Designing a minibinder for a lipid A biosynthesis acyltransferase

The target is a lipid A biosynthesis acyltransferase, or possibly one domain of it, from a candidate division WOR-3 bacterium.

Target sequence: MRVLLETITFLILLNIYWLNNARRIYLKRRLGVGIVMNLKMTARNIALMLCPERSFKIYGDISSIKNGGILYSIHFGTWELMPNLLQKSLKKDIGILVNRYTENNPHLIGRLMDKFFYIWRTRKKVKVFYPDEVFKIVRFLKKGGIFAALVDGDTLYAKLKKIEKLSKLCHVPLHPFALYYDGANYIIEIDCNIDGVLKHRPFDYWWFYKSRRK

Starting design, a 93-residue minibinder: MSLAERVEERLEEKFEELQEKYGVDVDILPGFFADDRNPGYAVVQIVYEDPNAPPDDEDGGYRYIYFRVPNDESALEIAPKILEERRREVGLI

All structures and binding changes here are computed predictions, not measurements.

The binder lays its strands against a largely helical patch of the target. Binder Leu29, Val47, Tyr62 and Tyr64 together cover target Val134, Phe135, Val138, Leu166 and Leu169, while binder Phe33 rests on target Pro131 and Asp132. Around them, binder Glu8, Glu12, Asp27 and Asp59 form salt bridges with target Lys162, Lys165, Lys168 and Arg139, respectively. Binder Glu49 hydrogen-bonds to target His171.

Every change is made in the binder, and each variant is compared with the baseline, the best design so far.

1. With aspartate 27 to glutamate, predicted binding drops. This loop residue keeps its salt bridge to target Lys168 but stops touching Leu169. The charge is unchanged, so the longer side chain may fit this baseline less well.

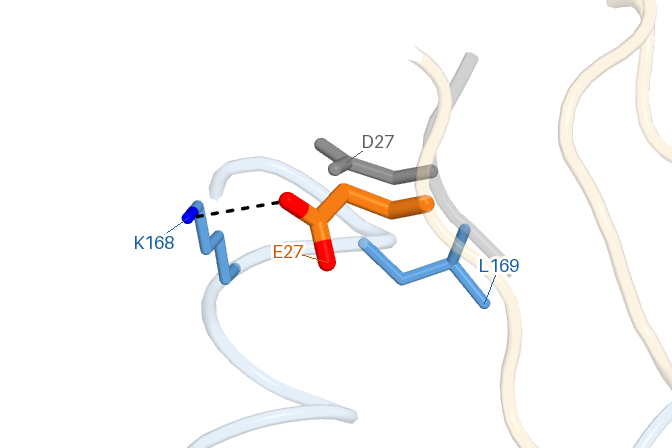
Aspartate 27 to glutamate near target Lys168 and Leu169, with the old side chain gray, the new one orange and target residues blue. In every panel, a dashed line is a polar contact in that particular model; the discussion ignores those that don't recur across predictions.

2. Next come glutamate 5 to arginine and leucine 29 to lysine. This variant is predicted to bind far more weakly, and it has no reliable placement on the target. Glu5 has no stable contact, whereas Leu29, on the first strand, sits against target Val134, Lys162, Leu166 and Leu169. A positive charge plausibly suits neither the hydrophobic residues nor the lysine, though the changes are not tested separately.

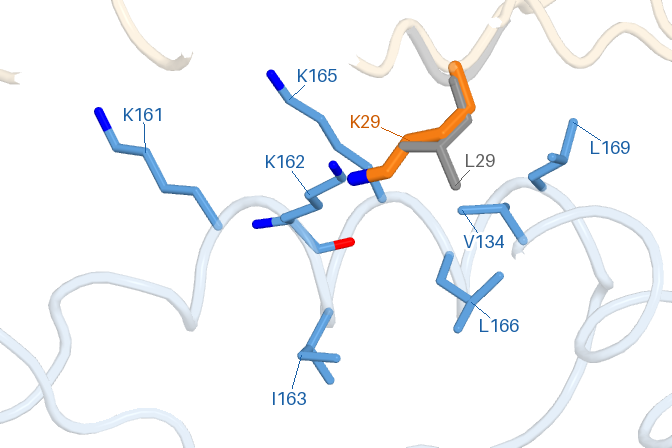
Leucine 29 to lysine, laid onto the earlier pose near target Val134, Lys162, Leu166 and Leu169.

3. Glutamate 5 to phenylalanine with phenylalanine 33 to methionine is predicted to reduce affinity sharply. The binding position becomes uncertain. Flexible methionine may be a poor substitute for the flat ring against target Pro131 and Asp132, but the helix change at position 5 could also contribute.

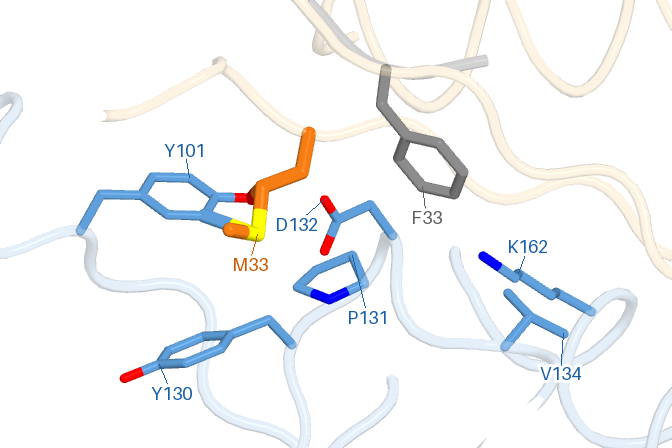
Phenylalanine 33 to methionine near target Pro131 and Asp132.

4. For glutamate 5 to lysine, glutamate 8 to glutamine, aspartate 27 to asparagine and leucine 29 to methionine, binding probably deteriorates greatly. No dependable pose emerges. The variant gives up the acids paired with target Lys162 and Lys168 and adds a positive charge, which likely suits this basic surface poorly.

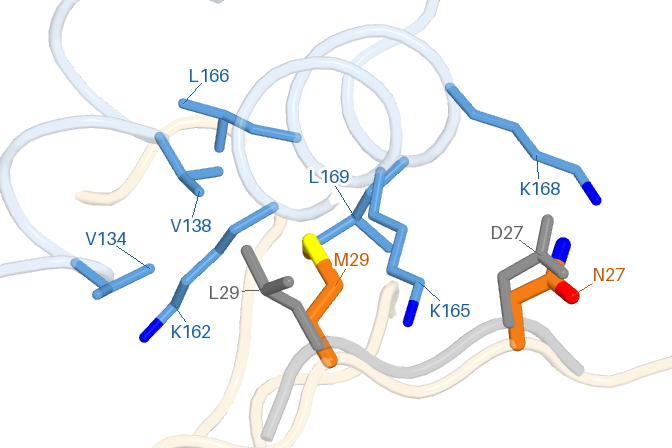
Leucine 29 to methionine and aspartate 27 to asparagine, laid onto the earlier pose near target Leu166, Lys168 and Leu169.

5. With valine 47 to methionine and glutamate 49 to glutamine, modelled affinity is much lower. The model cannot settle on a pose. Both sit on the second strand, Val47 against target Val134, Phe135 and Leu169, and Glu49 bonded to His171. Methionine may crowd a space that suits compact valine, although the lost charge could matter too.

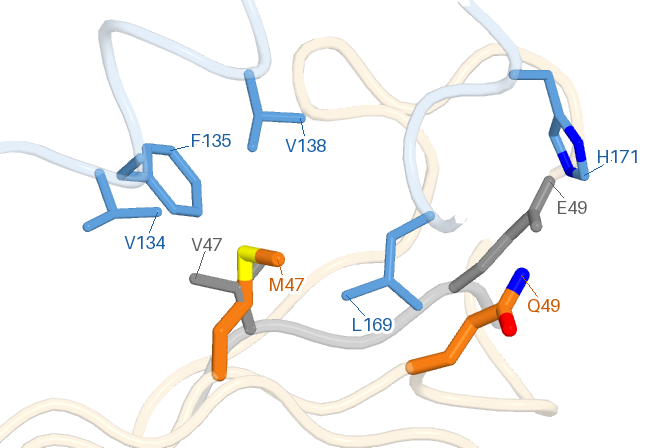
Valine 47 to methionine and glutamate 49 to glutamine near target Val134, Phe135, Leu169 and His171.

6. Probably, glutamate 8 to aspartate, glutamate 12 to phenylalanine, aspartate 27 to leucine and tyrosine 48 to threonine leave the binder holding less tightly. Asp8 keeps its salt bridge, and Thr48 only grazes target Leu169, as tyrosine does. Phe12 and Leu27 touch more residues but give up the bridges to target Lys165 and Lys168, and binder Val47 loses target Phe135. The added packing, and a new bridge from binder Glu16 to target Lys161, apparently do not compensate.

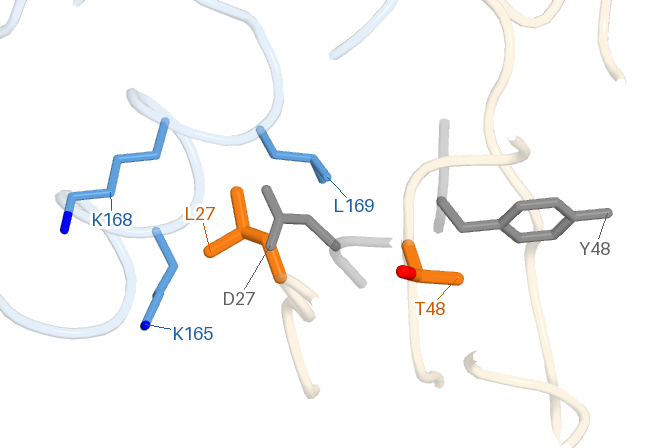
Aspartate 27 to leucine and tyrosine 48 to threonine near target Lys165, Lys168 and Leu169.

7. With glutamate 20 to lysine, alanine 34 to proline, aspartate 36 to leucine and tyrosine 66 to alanine, predicted binding rises. Only Leu36, in a loop, reaches the target, brushing Glu103. Elsewhere, binder Gln45 gains a hydrogen bond to the backbone of target Asp132. Removing an acid near Glu103 may help, as may stiffening the strand with proline, but no single change can be credited. This becomes the baseline.

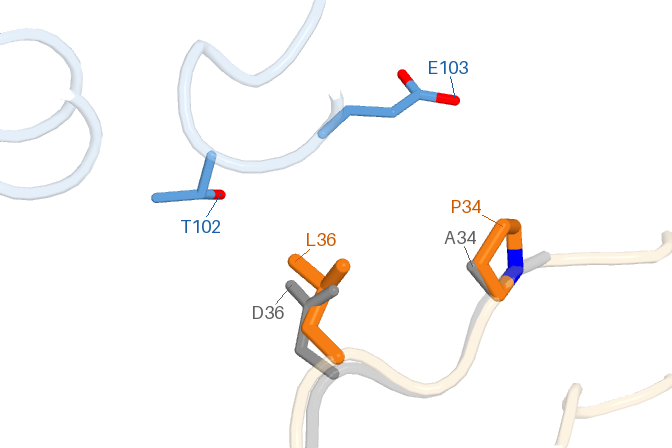
Aspartate 36 to leucine and alanine 34 to proline near target Thr102 and Glu103.

8. Next come aspartate 27 to glutamate and tyrosine 64 to alanine. The variant is predicted to bind about as strongly as the baseline, which stays. Glu27 keeps the bridge to target Lys168, and Ala64, on the third strand, still touches Phe135, so the ring seems dispensable. Asp27 no longer packs against Leu169 in this baseline, perhaps leaving less to lose than in variant 1.

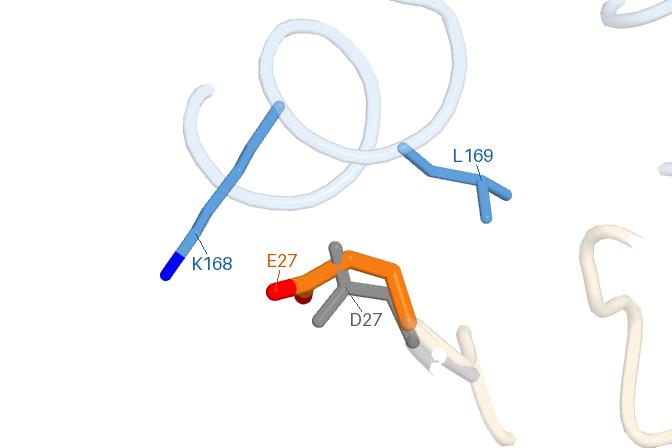
Aspartate 27 to glutamate near target Lys168 and Leu169.

9. Glutamate 12 to leucine, aspartate 27 to leucine, valine 47 to threonine and tyrosine 62 to phenylalanine are together predicted to reduce affinity. The bridges to target Lys165 and Lys168 go, and polar Thr47 keeps only Leu169. Phe62 packs more widely but lacks the hydroxyl that bonds to the Leu169 backbone, and binder Gln45 loses its bond too. Any of these losses could contribute.

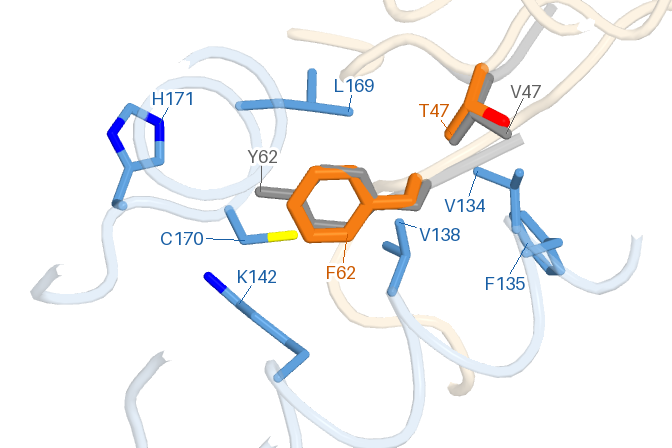
Tyrosine 62 to phenylalanine and valine 47 to threonine near target Val134, Phe135, Val138 and Leu169.

10. For valine 47 to alanine, binding probably deteriorates greatly. This single change is enough to leave the pose unresolved. Alanine presumably opens a gap against target Val134, Phe135 and Leu169. Together with the methionine and threonine variants, this suggests that both size and hydrophobicity matter here.

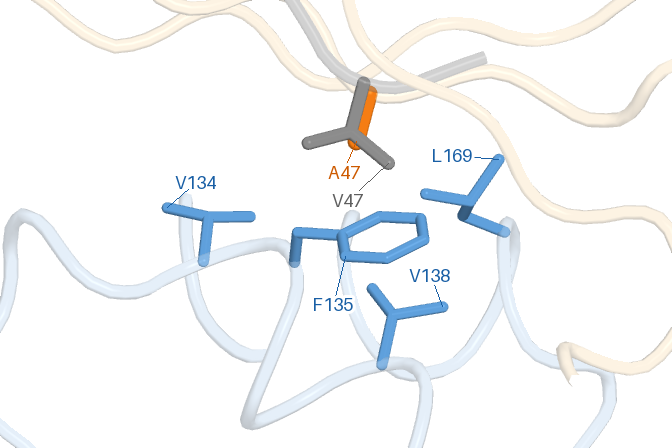
Valine 47 to alanine near target Val134, Phe135 and Leu169.

11. With tyrosine 62 to leucine, modelled affinity is about the same. Leucine keeps target Val138 and exchanges Lys142 and Leu169, including the backbone hydrogen bond, for Phe135 and Cys170. Hydrophobic coverage seems sufficient here. The baseline keeps tyrosine.

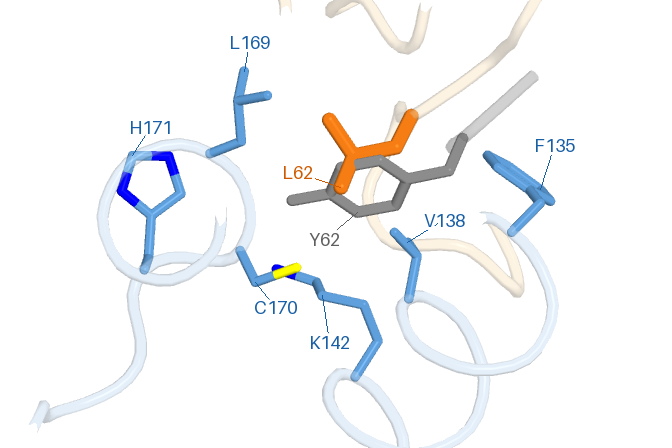
Tyrosine 62 to leucine near target Phe135, Val138, Leu169 and Cys170.

12. Probably, tyrosine 48 to tryptophan leaves the binder holding more tightly. Either ring only skims target Leu169, so direct contact does not explain the gain. Binder Phe33 now reaches target Val134, though it also does so in variants 9 and 11. The larger ring may instead support the binder's own sheet. Trp48 joins the baseline.

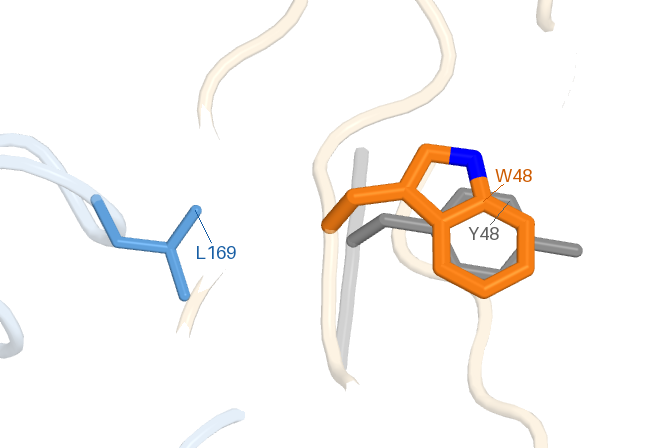
Tyrosine 48 to tryptophan near target Leu169.

13. With tyrosine 64 to glutamate, predicted binding holds roughly steady. Glutamate still lies against target Phe135. That even a charge is tolerated suggests a partly exposed position. The baseline is unchanged.

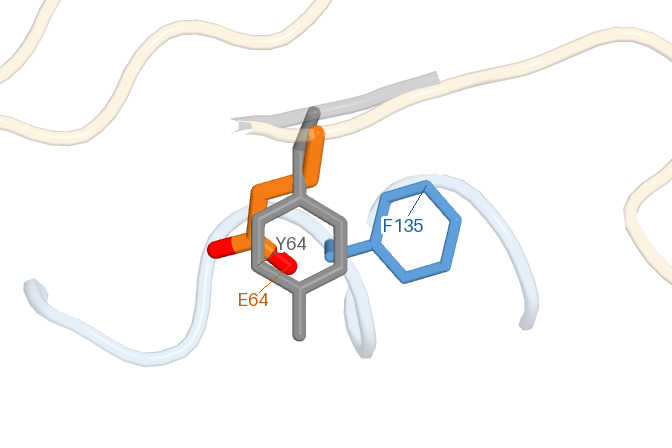
Tyrosine 64 to glutamate near target Phe135.

14. Next come phenylalanine 15 to isoleucine and leucine 29 to methionine. This variant is predicted to bind more strongly. Position 15, in the first helix, makes no lasting target contact. Met29 keeps target Leu166 and Leu169 and adds Lys165, while binder Asp27 gains a hydrogen bond to target His171. Methionine's reach may help, though Ile15 could act indirectly. Both are carried forward, suggesting that methionine alone does not account for variant 4.

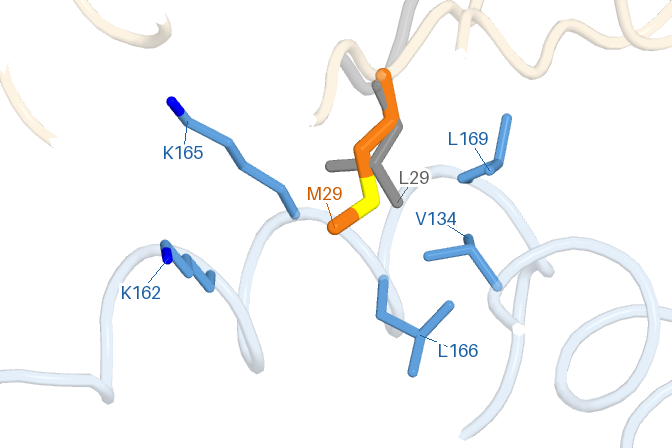
Leucine 29 to methionine near target Lys165, Leu166 and Leu169.

15. Glutamate 8 to aspartate, glutamate 12 to methionine, aspartate 59 to asparagine and tyrosine 62 to glutamate are predicted to reduce affinity sharply. The binder has no convincing placement. The acids paired with target Lys165 and Arg139 are gone, and a charge replaces the ring covering Val138 and Leu169. Either could be costly.

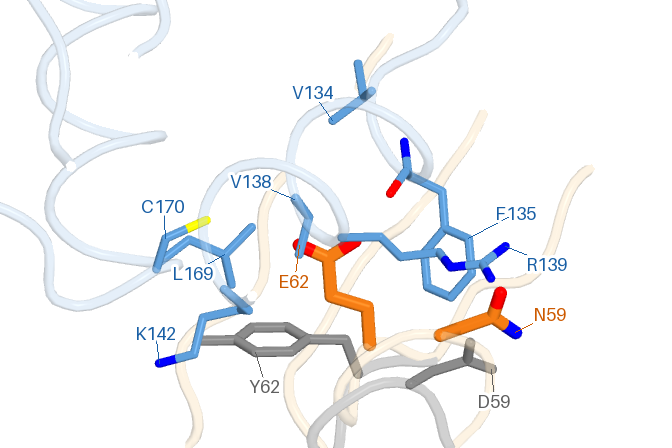
Tyrosine 62 to glutamate and aspartate 59 to asparagine, laid onto the earlier pose near target Val138, Arg139 and Leu169.

16. For methionine 29 to threonine with leucine 36 to aspartate, binding probably deteriorates greatly. The pose becomes unreliable. Short, polar threonine likely covers target Leu166 and Leu169 poorly, and Asp36 returns an acid to the neighborhood of target Glu103. Their effects cannot be separated.

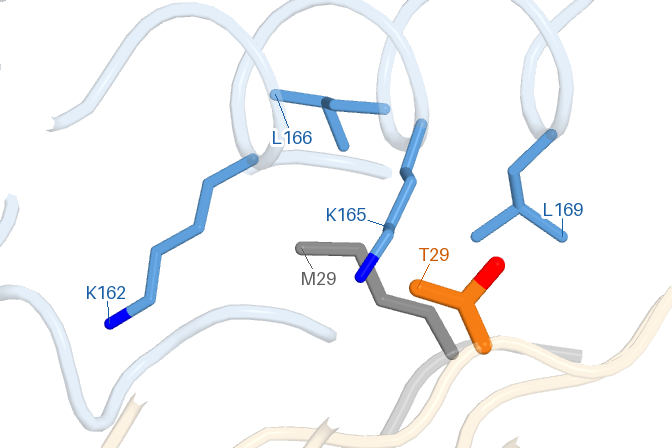
Methionine 29 to threonine near target Lys165, Leu166 and Leu169.

17. With phenylalanine 33 to tyrosine, leucine 36 to asparagine, glutamate 49 to serine and tyrosine 64 to phenylalanine, modelled affinity is about the same. Tyr33 loses target Val134 but adds hydrogen bonds to Lys162 and the Pro131 backbone, while Ser49 gives up the bond to His171. Asn36 brushes target Arg100, and Phe64 stays on Phe135. Gains and losses may cancel, and the baseline stays.

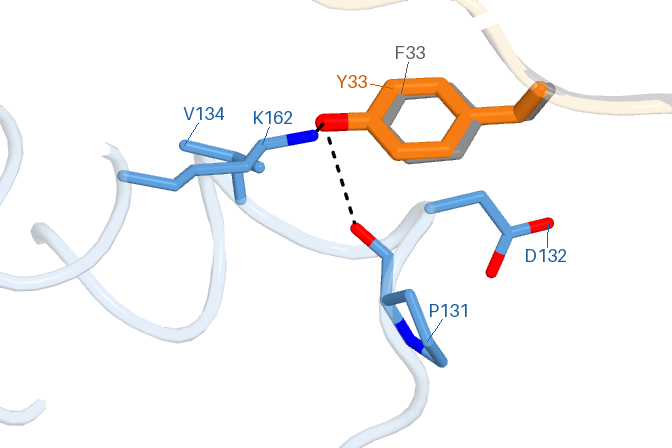
Phenylalanine 33 to tyrosine near target Pro131, Asp132, Val134 and Lys162.

18. Probably, arginine 63 to leucine leaves the binder holding far less tightly. Both side chains make only marginal contact with target Phe135, and binder Asp27 loses its bond to target His171. These contacts hardly explain so large a drop; the arginine may help organize the binder itself.

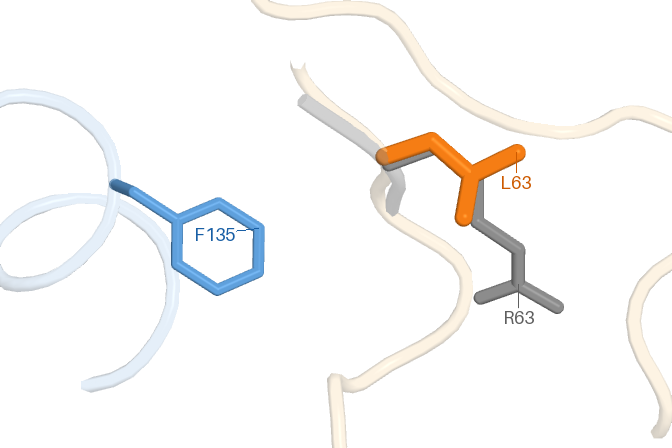
Arginine 63 to leucine near target Phe135.

The best design is variant 14, predicted to bind far better than the start and with a confidently modelled interface. It carries Ile15, Lys20, Met29, Pro34, Leu36, Trp48 and Ala66.

Final design: MSLAERVEERLEEKIEELQKKYGVDVDIMPGFFPDLRNPGYAVVQIVWEDPNAPPDDEDGGYRYIAFRVPNDESALEIAPKILEERRREVGLI

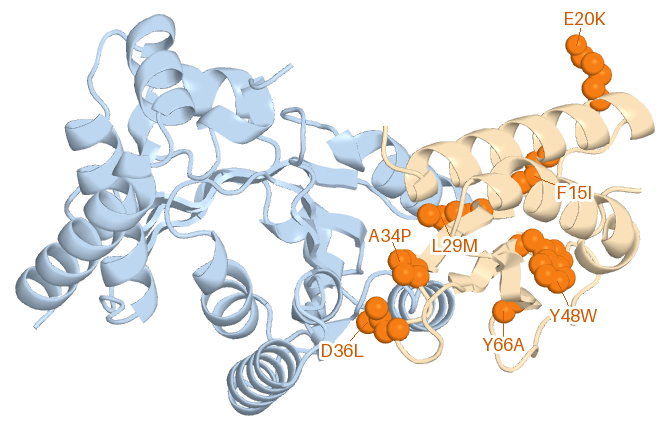
The final complex, with the target pale blue, the binder pale orange and side chains that differ from the start as orange spheres.

The predictions favor a binder that covers the target's hydrophobic patch with valine at 47, methionine or leucine at 29, and tyrosine or leucine at 62. They favor an aromatic ring at 33, against target Pro131. Around the edge they favor acids at binder positions 8, 12 and 59, facing target Lys162, Lys165 and Arg139, and at 27, near Lys168 and His171, although these acids are removed only alongside other changes. Binder Gln45 and Glu49 add hydrogen bonds, and position 64 is permissive. Tryptophan at 48 and arginine at 63 are preferred despite little direct contact.

The clearest changes to avoid are alanine at 47 and leucine at 63. Combined changes also argue against polar or charged residues at 29, 47 and 62, and against trading the edge salt bridges for hydrophobic bulk.